Biochemist: The site on this bacterial PhnB-like domain-containing protein mixes methionines, leucines and a tryptophan with polar loops and charged side chains. How does a binder cover the greasy parts while satisfying the polar ones? We begin with an 86-residue helical minibinder.

Target: MPDTQKLAVCLWFDNNAEEAVAFYASVFPDLKTLGTLNYPADETGAKRVLTIEFELFGNSMIALNGGPHFHFNEAVSLVVNCDNQSEIDTYWDKLVEGGSAQQCGWLKDRYGLSWQIVPRALPKLLNGSDPGKSARVMAAMMSMIKLDLNALQAA

Starting design: GNAELAAKVLDRYEEAVEEGKDQEEVQFSVLDIIEEDVNESDIDEETKKNLRDMIELLRKALRSGNKKSFAIILLSLMFQYEKAQQ

A model of the two together, with the target as the first chain:
């Protein structure tokens, strides 16, 4: 097993980490499950997953079945820098299912985890060499829920 | 909400083009329009102060040409402002 990076992100779930990792694997083909650790078996011999280690876009991740004590909020979000509209559409449409669309590329998935699905080109579009175009890009983006790269480029 | 704010910004852009105004002035004025909208909104003063601080950071990023910081702060501002208005 390759060593975990020095830093890993631990995602706290109540009891559905397996479902969550399977869901993220369905969104991101690059996701690799690296291993699982179980709680000790209970008196009935039932096994429950404690953690699932996975890698997403080269980042070390841990999904933890930690119980109902903590909940995700907007203070932490995962930013996916997309190269084109096809990536934006694919990731956005799958991640938002069962969750809630927010604003300007933000969404909250079905587990309450916050994501930003944004085009890599956005900084140059918002503040490019043509200030008039930059102003129109700002105005166009301000009303968007899912970001539309074609509309931003044509602004 | 943010859709209404976007319409105000586009109206201001169209007026500035008709008046022959400098496009860099128009770009900065977008931030002024956002701040005016925040000040006139019904949200609480602590949130308004936070939003105004973010707008000043946007002005600094725009003046310095820091495109990445500008994008991050703007996305965050628009997200926070829309949520605060709900």
């Amino acid at each position: 097993m390759p060593d975990t990076q020095k830093l890993a992100v631990c995602l706290w779930f109540d009891n559905n980490a397996e479902e969550a990792v399977a869901f993220y694997a369905s969104v991101f083909p690059d996701l690799k499950t690296l291993g699982t650790l179980n709680y000790p078996a209970d008196e009935t011999g039932a096994k429950r997953v404690l953690t699932i280690e996975f890698e997403l876009f080269g980042n070390s991740m841990i999904a933890l079945n930690g119980g109902p004590h903590f909940h995700f909020n907007e203070a932490v979000s995962l930013v996916v820098n997309c190269d084109n509209q096809s990536e934006i559409d694919t990731y956005w449409d799958k991640l938002v299912e069962g969750g809630s669309a927010q604003q300007c590329g933000w969404l909250k998935d079905r587990y309450g985890l916050s994501w930003q699905i944004v085009p890599r080109a956005l900084p140059k579009l918002l503040n490019g060499s043509d200030p008039g175009k930059s102003a129109r890009v700002m105005a166009a983006m301000m009303s968007m829920i899912k970001l539309d790269l074609n509309a931003l480029q044509a602004a | 909400g943010n859709a209404e704010l976007a319409a105000k910004v586009l109206d201001r852009y169209e007026e500035a083009v008709e008046e022959g105004k400098d496009q860099e002035e128009v770009q900065f004025s977008v931030l002024d329009i956002i701040e005016e909208d925040v000040n006139e909104s019904d949200i609480d003063e602590e949130t308004k102060k936070n939003l105004r601080d973010m707008i000043e950071l946007l002005r600094k990023a725009l003046r310095s040409g820091n495109k990445k910081s500008f994008a991050i702060i703007l996305l965050s501002l628009m997200f926070q402002y829309e949520k605060a208005q709900q």

Structural biologist: Every structure and change in binding here is computed, and none is confirmed by measurement.

Biochemist: Take Phe70→Leu, in the binder's helix 4. Is it affinity-enhancing, affinity-reducing or neutral?

Structural biologist: Strongly affinity-reducing, by prediction. Phe70 lies against the target's Leu126 and Met138, and the mutant finds no reliable binding pose. Leucine is still hydrophobic, so the ring's size and shape probably matter. We keep the starting design.

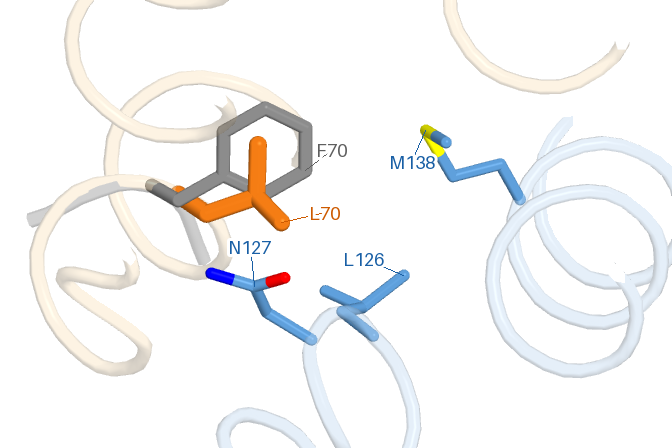
Phe70→Leu near the target's Leu126, Asn127 and Met138, with the old side chain gray, the new one orange and target residues blue. In every panel, a dashed line is a polar contact in that particular model; the discussion ignores those that don't recur across predictions.

Biochemist: What happens to affinity with Tyr13→Gln, in helix 1?

Structural biologist: Predicted affinity holds about steady. Glutamine touches the target's Gly132, Ala135 and Arg136, as tyrosine does, but loses the hydrogen bond to Arg136. Meanwhile, the binder's Gln27 trades a hydrogen bond to the target's Asn127 for one to the Leu126 backbone. The ring seems dispensable, but with no clear gain, tyrosine stays.

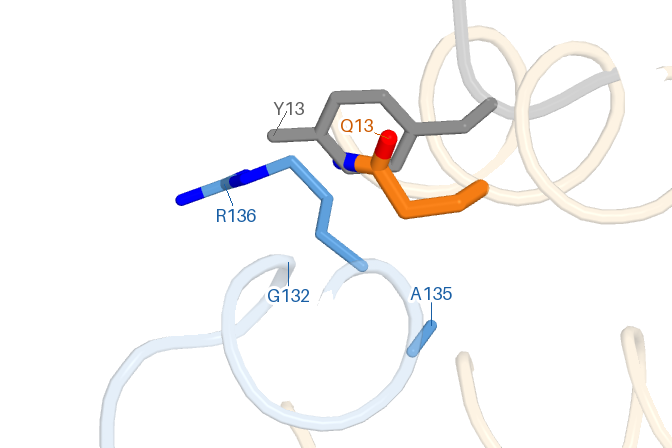
Tyr13→Gln beside the target's Gly132, Ala135 and Arg136.

Biochemist: How does the binder's Leu74→Glu mutant fare?

Structural biologist: It is predicted to fare far worse. Leu74, in helix 4, nestles against the target's Leu126, Met138 and Met141, and with glutamate no convincing complex emerges. The likely cost is losing that packing while stripping water from a charge with no partner.

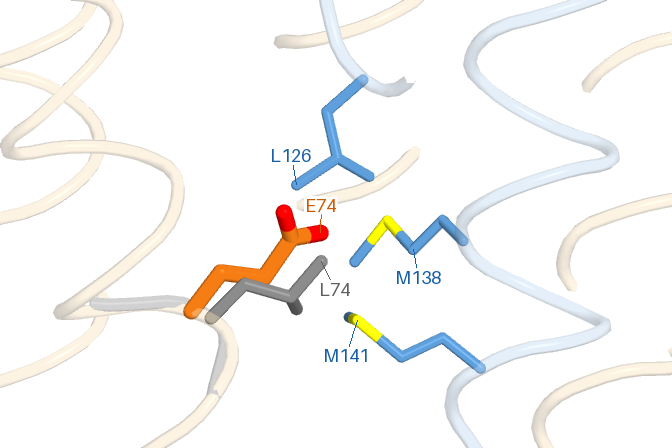
Leu74→Glu among the target's Leu126, Met138 and Met141.

Biochemist: Next door, is Leu75→Asn an improvement or a regression?

Structural biologist: A predicted regression. Leucine contacts the target's Cys104, Leu122 and Met141. Asparagine keeps Met141 and hydrogen-bonds to Trp106 and the Cys104 backbone, but loses Leu122, and the binder's Leu74 slips off Met141. The new bonds apparently cannot repay the lost hydrophobic packing.

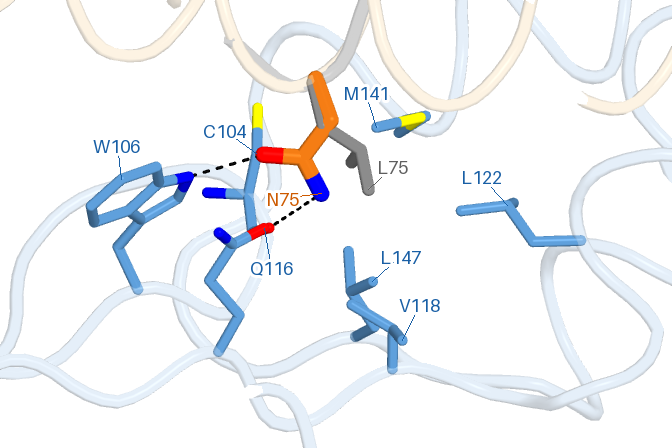
Leu75→Asn with target residues including Cys104, Trp106, Leu122 and Met141.

Biochemist: What happens to binding with Asn2→Val, at the start of helix 1?

Structural biologist: Modelled binding gets much weaker, and the pose becomes uncertain. Asn2 only grazes the target's Gln103 and Met142, so contacts don't explain it. Perhaps a polar side chain suits this end of the helix better.

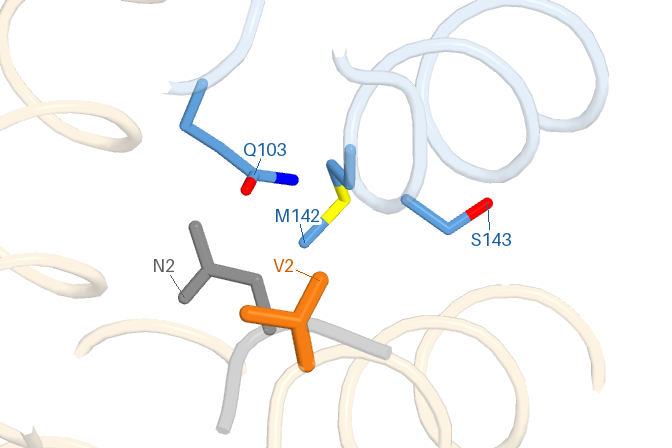
Asn2→Val near the target's Gln103, Met142 and Ser143.

Biochemist: How would you classify Phe79→Ala, in helix 4?

Structural biologist: As sharply affinity-reducing in the model. The ring rests on the target's Glu74, Gln102 and Trp106, and the mutant cannot be placed with confidence. A methyl group presumably leaves most of that surface uncovered.

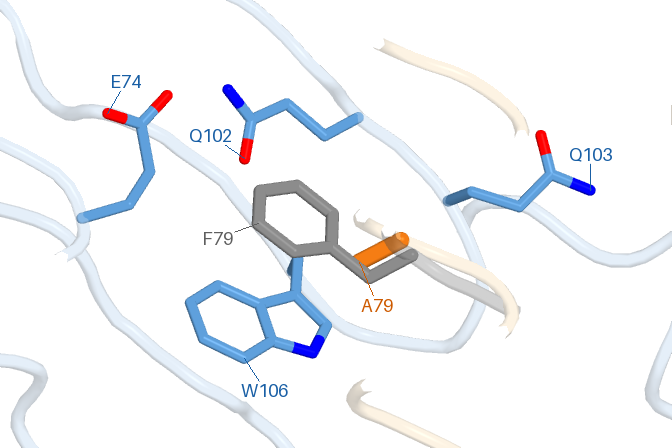
Phe79→Ala facing the target's Glu74, Gln102, Gln103 and Trp106.

Biochemist: What does Leu5→Phe, in helix 1, do to affinity?

Structural biologist: Predicted affinity falls steeply. Leu5 leans on the target's Met142, and phenylalanine yields no dependable pose. Rings often pair well with methionine, but this one may be too bulky or rigid for the space.

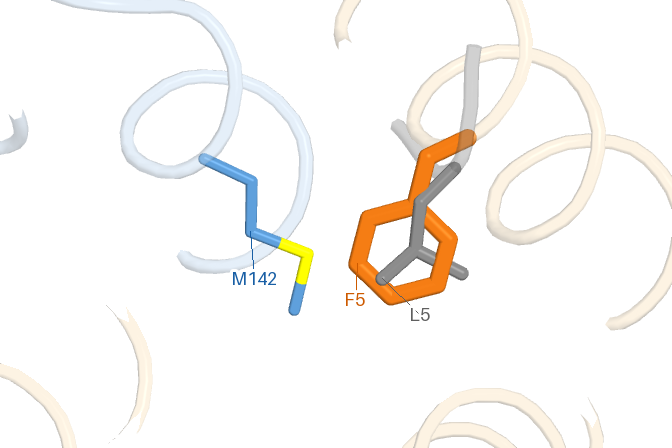
Leu5→Phe next to the target's Met142.

Biochemist: How does Phe79→Trp compare with the best design so far?

Structural biologist: It fares worse in the predictions. Tryptophan keeps phenylalanine's partners, reaches the target's Gln103 and hydrogen-bonds to Gln102, while the binder's Lys83 loses its own bond to Gln102. The larger ring may merely displace a neighbor's interaction while fitting less comfortably. The starting design still leads.

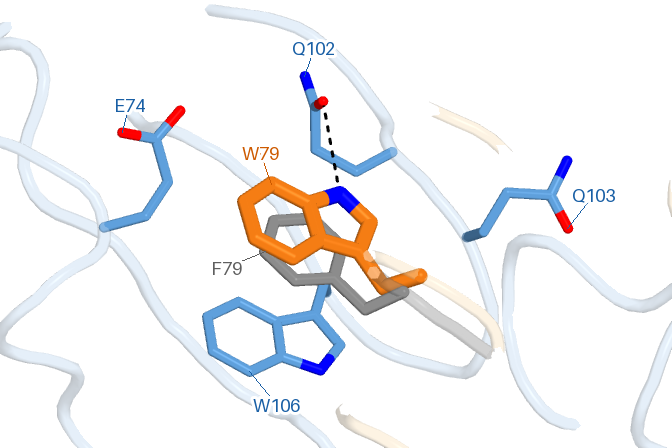
Phe79→Trp with the target's Glu74, Gln102, Gln103 and Trp106.

Biochemist: Is Gln23→Asn, in helix 2, a step forward or back?

Structural biologist: A large predicted improvement. Glutamine simply rests against the target's Pro131 and Gly132. Asparagine hydrogen-bonds to the backbone of Gly128, Gly132 and Ser134 and to the Ser134 side chain, and fits against Ser129, Asp130 and Pro131. One methylene shorter, it seems to hold its amide just where this loop offers partners. The binder's Asn2 also gains a hydrogen bond to the target's Met142 backbone. This becomes the best design so far, and we carry Asn23 forward.

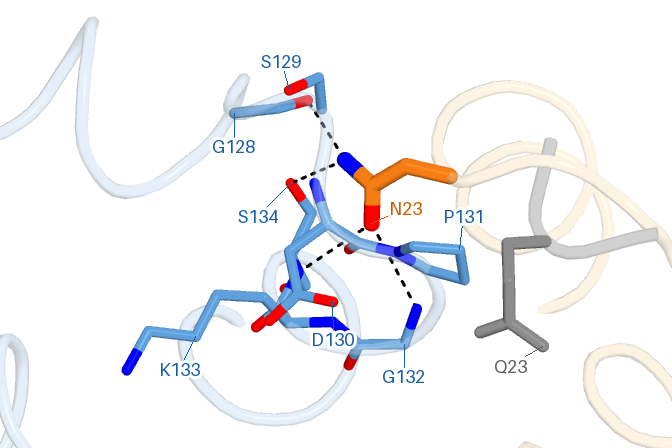
Gln23→Asn against the target's Gly128 through Ser134, with the old binder laid onto the new pose.

Biochemist: And binding, if we go with Leu74→Gly in the binder?

Structural biologist: It is expected to get much weaker. The side chain that meets the target's Leu126, Met138 and Met141 is gone, and no trustworthy pose remains. Glycine can also loosen a helix. Together with the glutamate mutant, this suggests a need for hydrophobic bulk here.

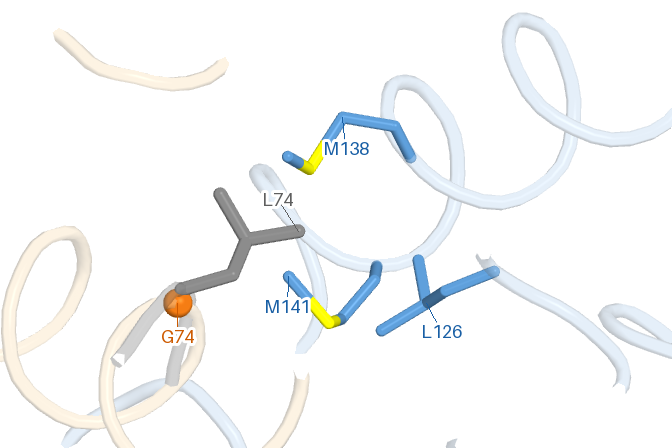
Leu74→Gly opposite the target's Leu126, Met138 and Met141.

Biochemist: Which class does Ala3→Glu, in helix 1, fall into?

Structural biologist: Strongly affinity-reducing, as computed. Alanine hardly reaches the target's Ser143, whereas glutamate presses against it. The binder's Asn2 loses its bond to the target's Met142, and Asn23 loses touch with the target's Ser129 and Asp130. The longer side chain may nudge the whole binder out of position.

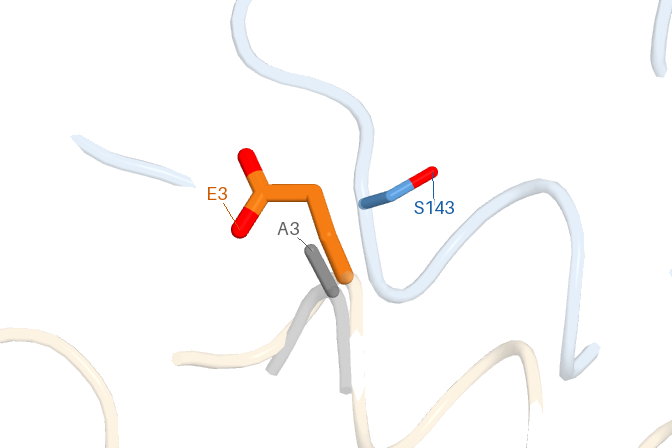
Ala3→Glu beside the target's Ser143.

Biochemist: What happens to affinity with Lys67→Glu, in helix 4?

Structural biologist: Predicted affinity rises. Both side chains touch the target's Pro123 and Asn127, and glutamate actually gives up a hydrogen bond to the Asn127 backbone, so direct contacts don't explain the gain. With the target's Lys124 nearby, a negative charge may be more welcome, although no salt bridge appears. The best design so far now carries Asn23 and Glu67.

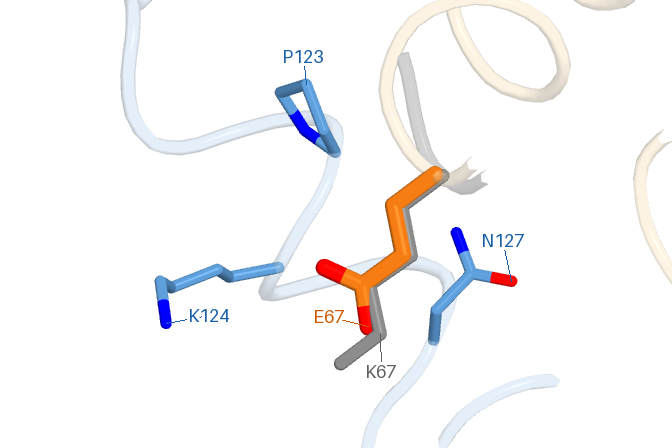
Lys67→Glu near the target's Pro123, Lys124 and Asn127.

Biochemist: How does Phe79→Leu fare against that design?

Structural biologist: Far worse, the model says. Leucine still reaches the target's Glu74, Gln102 and Trp106, but distant hydrogen bonds disappear, from the binder's Asn2 to the target's Met142 and from Asn23 to the target's Gly128. Given the alanine and tryptophan mutants too, I infer that phenylalanine's particular shape helps seat the binder.

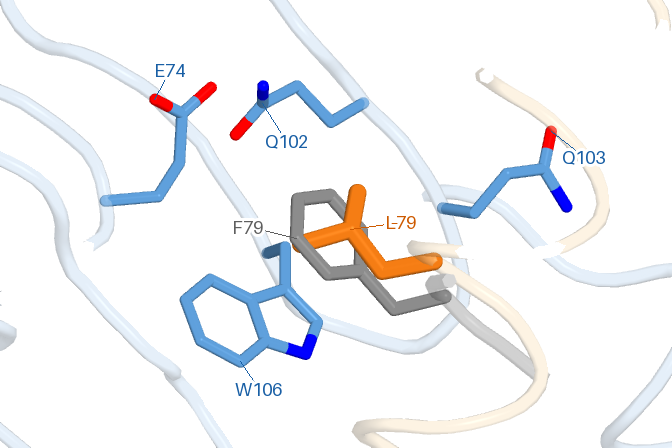
Phe79→Leu beside the target's Glu74, Gln102, Gln103 and Trp106.

Biochemist: Is Ile72→Ser, in helix 4, an improvement or a regression?

Structural biologist: A large predicted regression. Neither residue makes steady contact with the target, so the effect is presumably indirect. The binder's Val17 leaves the target's Pro131, and Asn23 pulls away from the target's Ser129 and Asp130. Isoleucine may brace the binder's own helices in a way that a small, polar serine cannot.

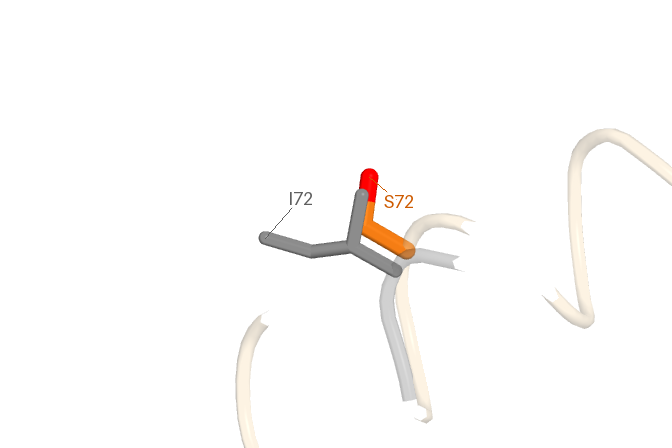
Ile72→Ser, with no target residue close enough to be drawn.

Biochemist: What becomes of binding with Asn2→Leu?

Structural biologist: Predicted binding weakens greatly. Leucine lies against the target's Gln103 and Met142, but the hydrogen bond to the Met142 backbone is lost. That bond can't be the whole story, since valine scores poorly in a design that lacks it. Both results fit a preference for a polar residue at this helix end.

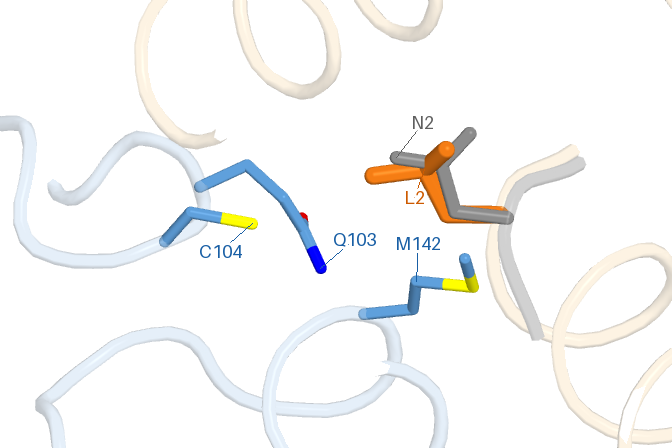
Asn2→Leu near the target's Gln103, Cys104 and Met142.

Biochemist: Is Lys68→Gln, in helix 4, enhancing, reducing or neutral?

Structural biologist: Essentially neutral, by prediction. Either side chain only brushes the target's Pro123, so this charge probably matters little to the interface. Lysine stays.

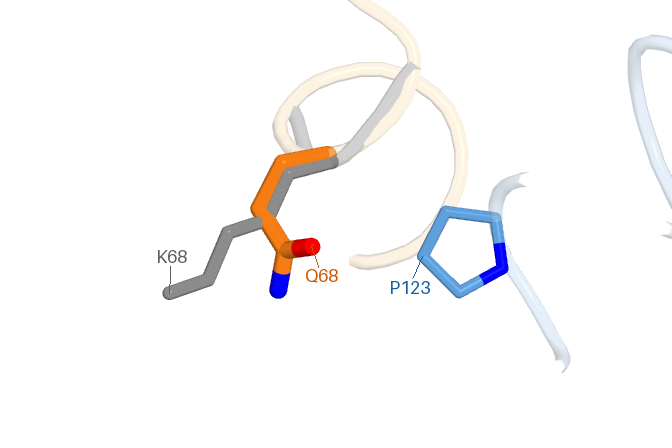
Lys68→Gln near the target's Pro123.

Biochemist: What does Glu67→Arg do to affinity?

Structural biologist: Computed affinity falls. Arginine touches the target's Pro123 and Asn127 just as glutamate does, so packing doesn't distinguish them. Glutamate outperforms both lysine and arginine, which supports the idea that positive charge is unwelcome near the target's Lys124.

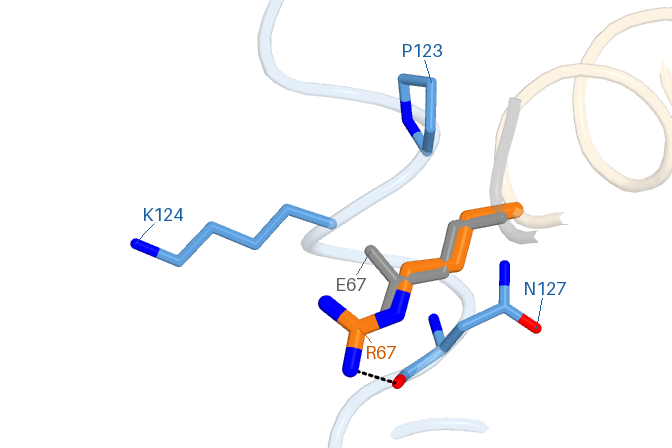
Glu67→Arg with the target's Pro123, Lys124 and Asn127.

Biochemist: Which design comes out best overall?

Structural biologist: The one with Gln23→Asn and Lys67→Glu. It is predicted to bind far better than the starting design, with a confidently modelled interface.

Final design: GNAELAAKVLDRYEEAVEEGKDNEEVQFSVLDIIEEDVNESDIDEETKKNLRDMIELLRKALRSGNEKSFAIILLSLMFQYEKAQQ

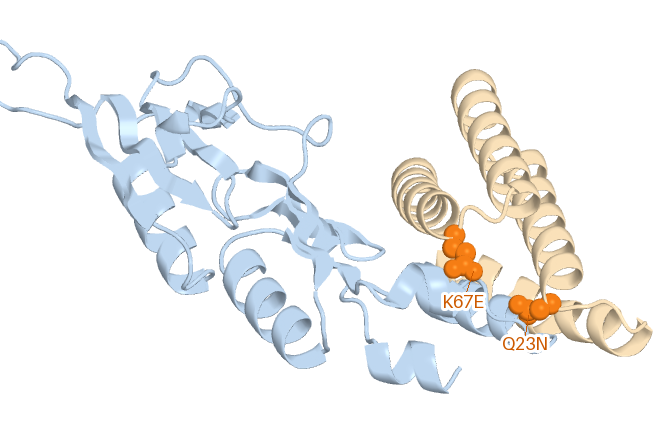
The final complex, with the target pale blue, the binder pale orange and the side chains that differ from the start as orange spheres.

Biochemist: So what does this target want from a binder?

Structural biologist: The predictions favor a closely fitted hydrophobic face. On the binder, that means phenylalanine at 70 and leucines at 74 and 75 over the target's Leu122, Leu126, Met138 and Met141, phenylalanine at 79 against the target's Trp106, and leucine at 5 against its Met142. Around that face, they favor asparagine at 23 to hydrogen-bond with the target's Gly128 to Ser134 stretch, glutamate at 67, asparagine at 2 and a small alanine at 3. Isoleucine at 72 seems to help from within the binder, while 13 and 68 tolerate glutamine.

They disfavor shrinking or enlarging the fitted hydrophobic side chains, putting polar groups in their place, adding grease at 2, and placing positive charge at 67. Extra contacts alone are a poor guide, since several replacements add them and are still predicted to bind more weakly.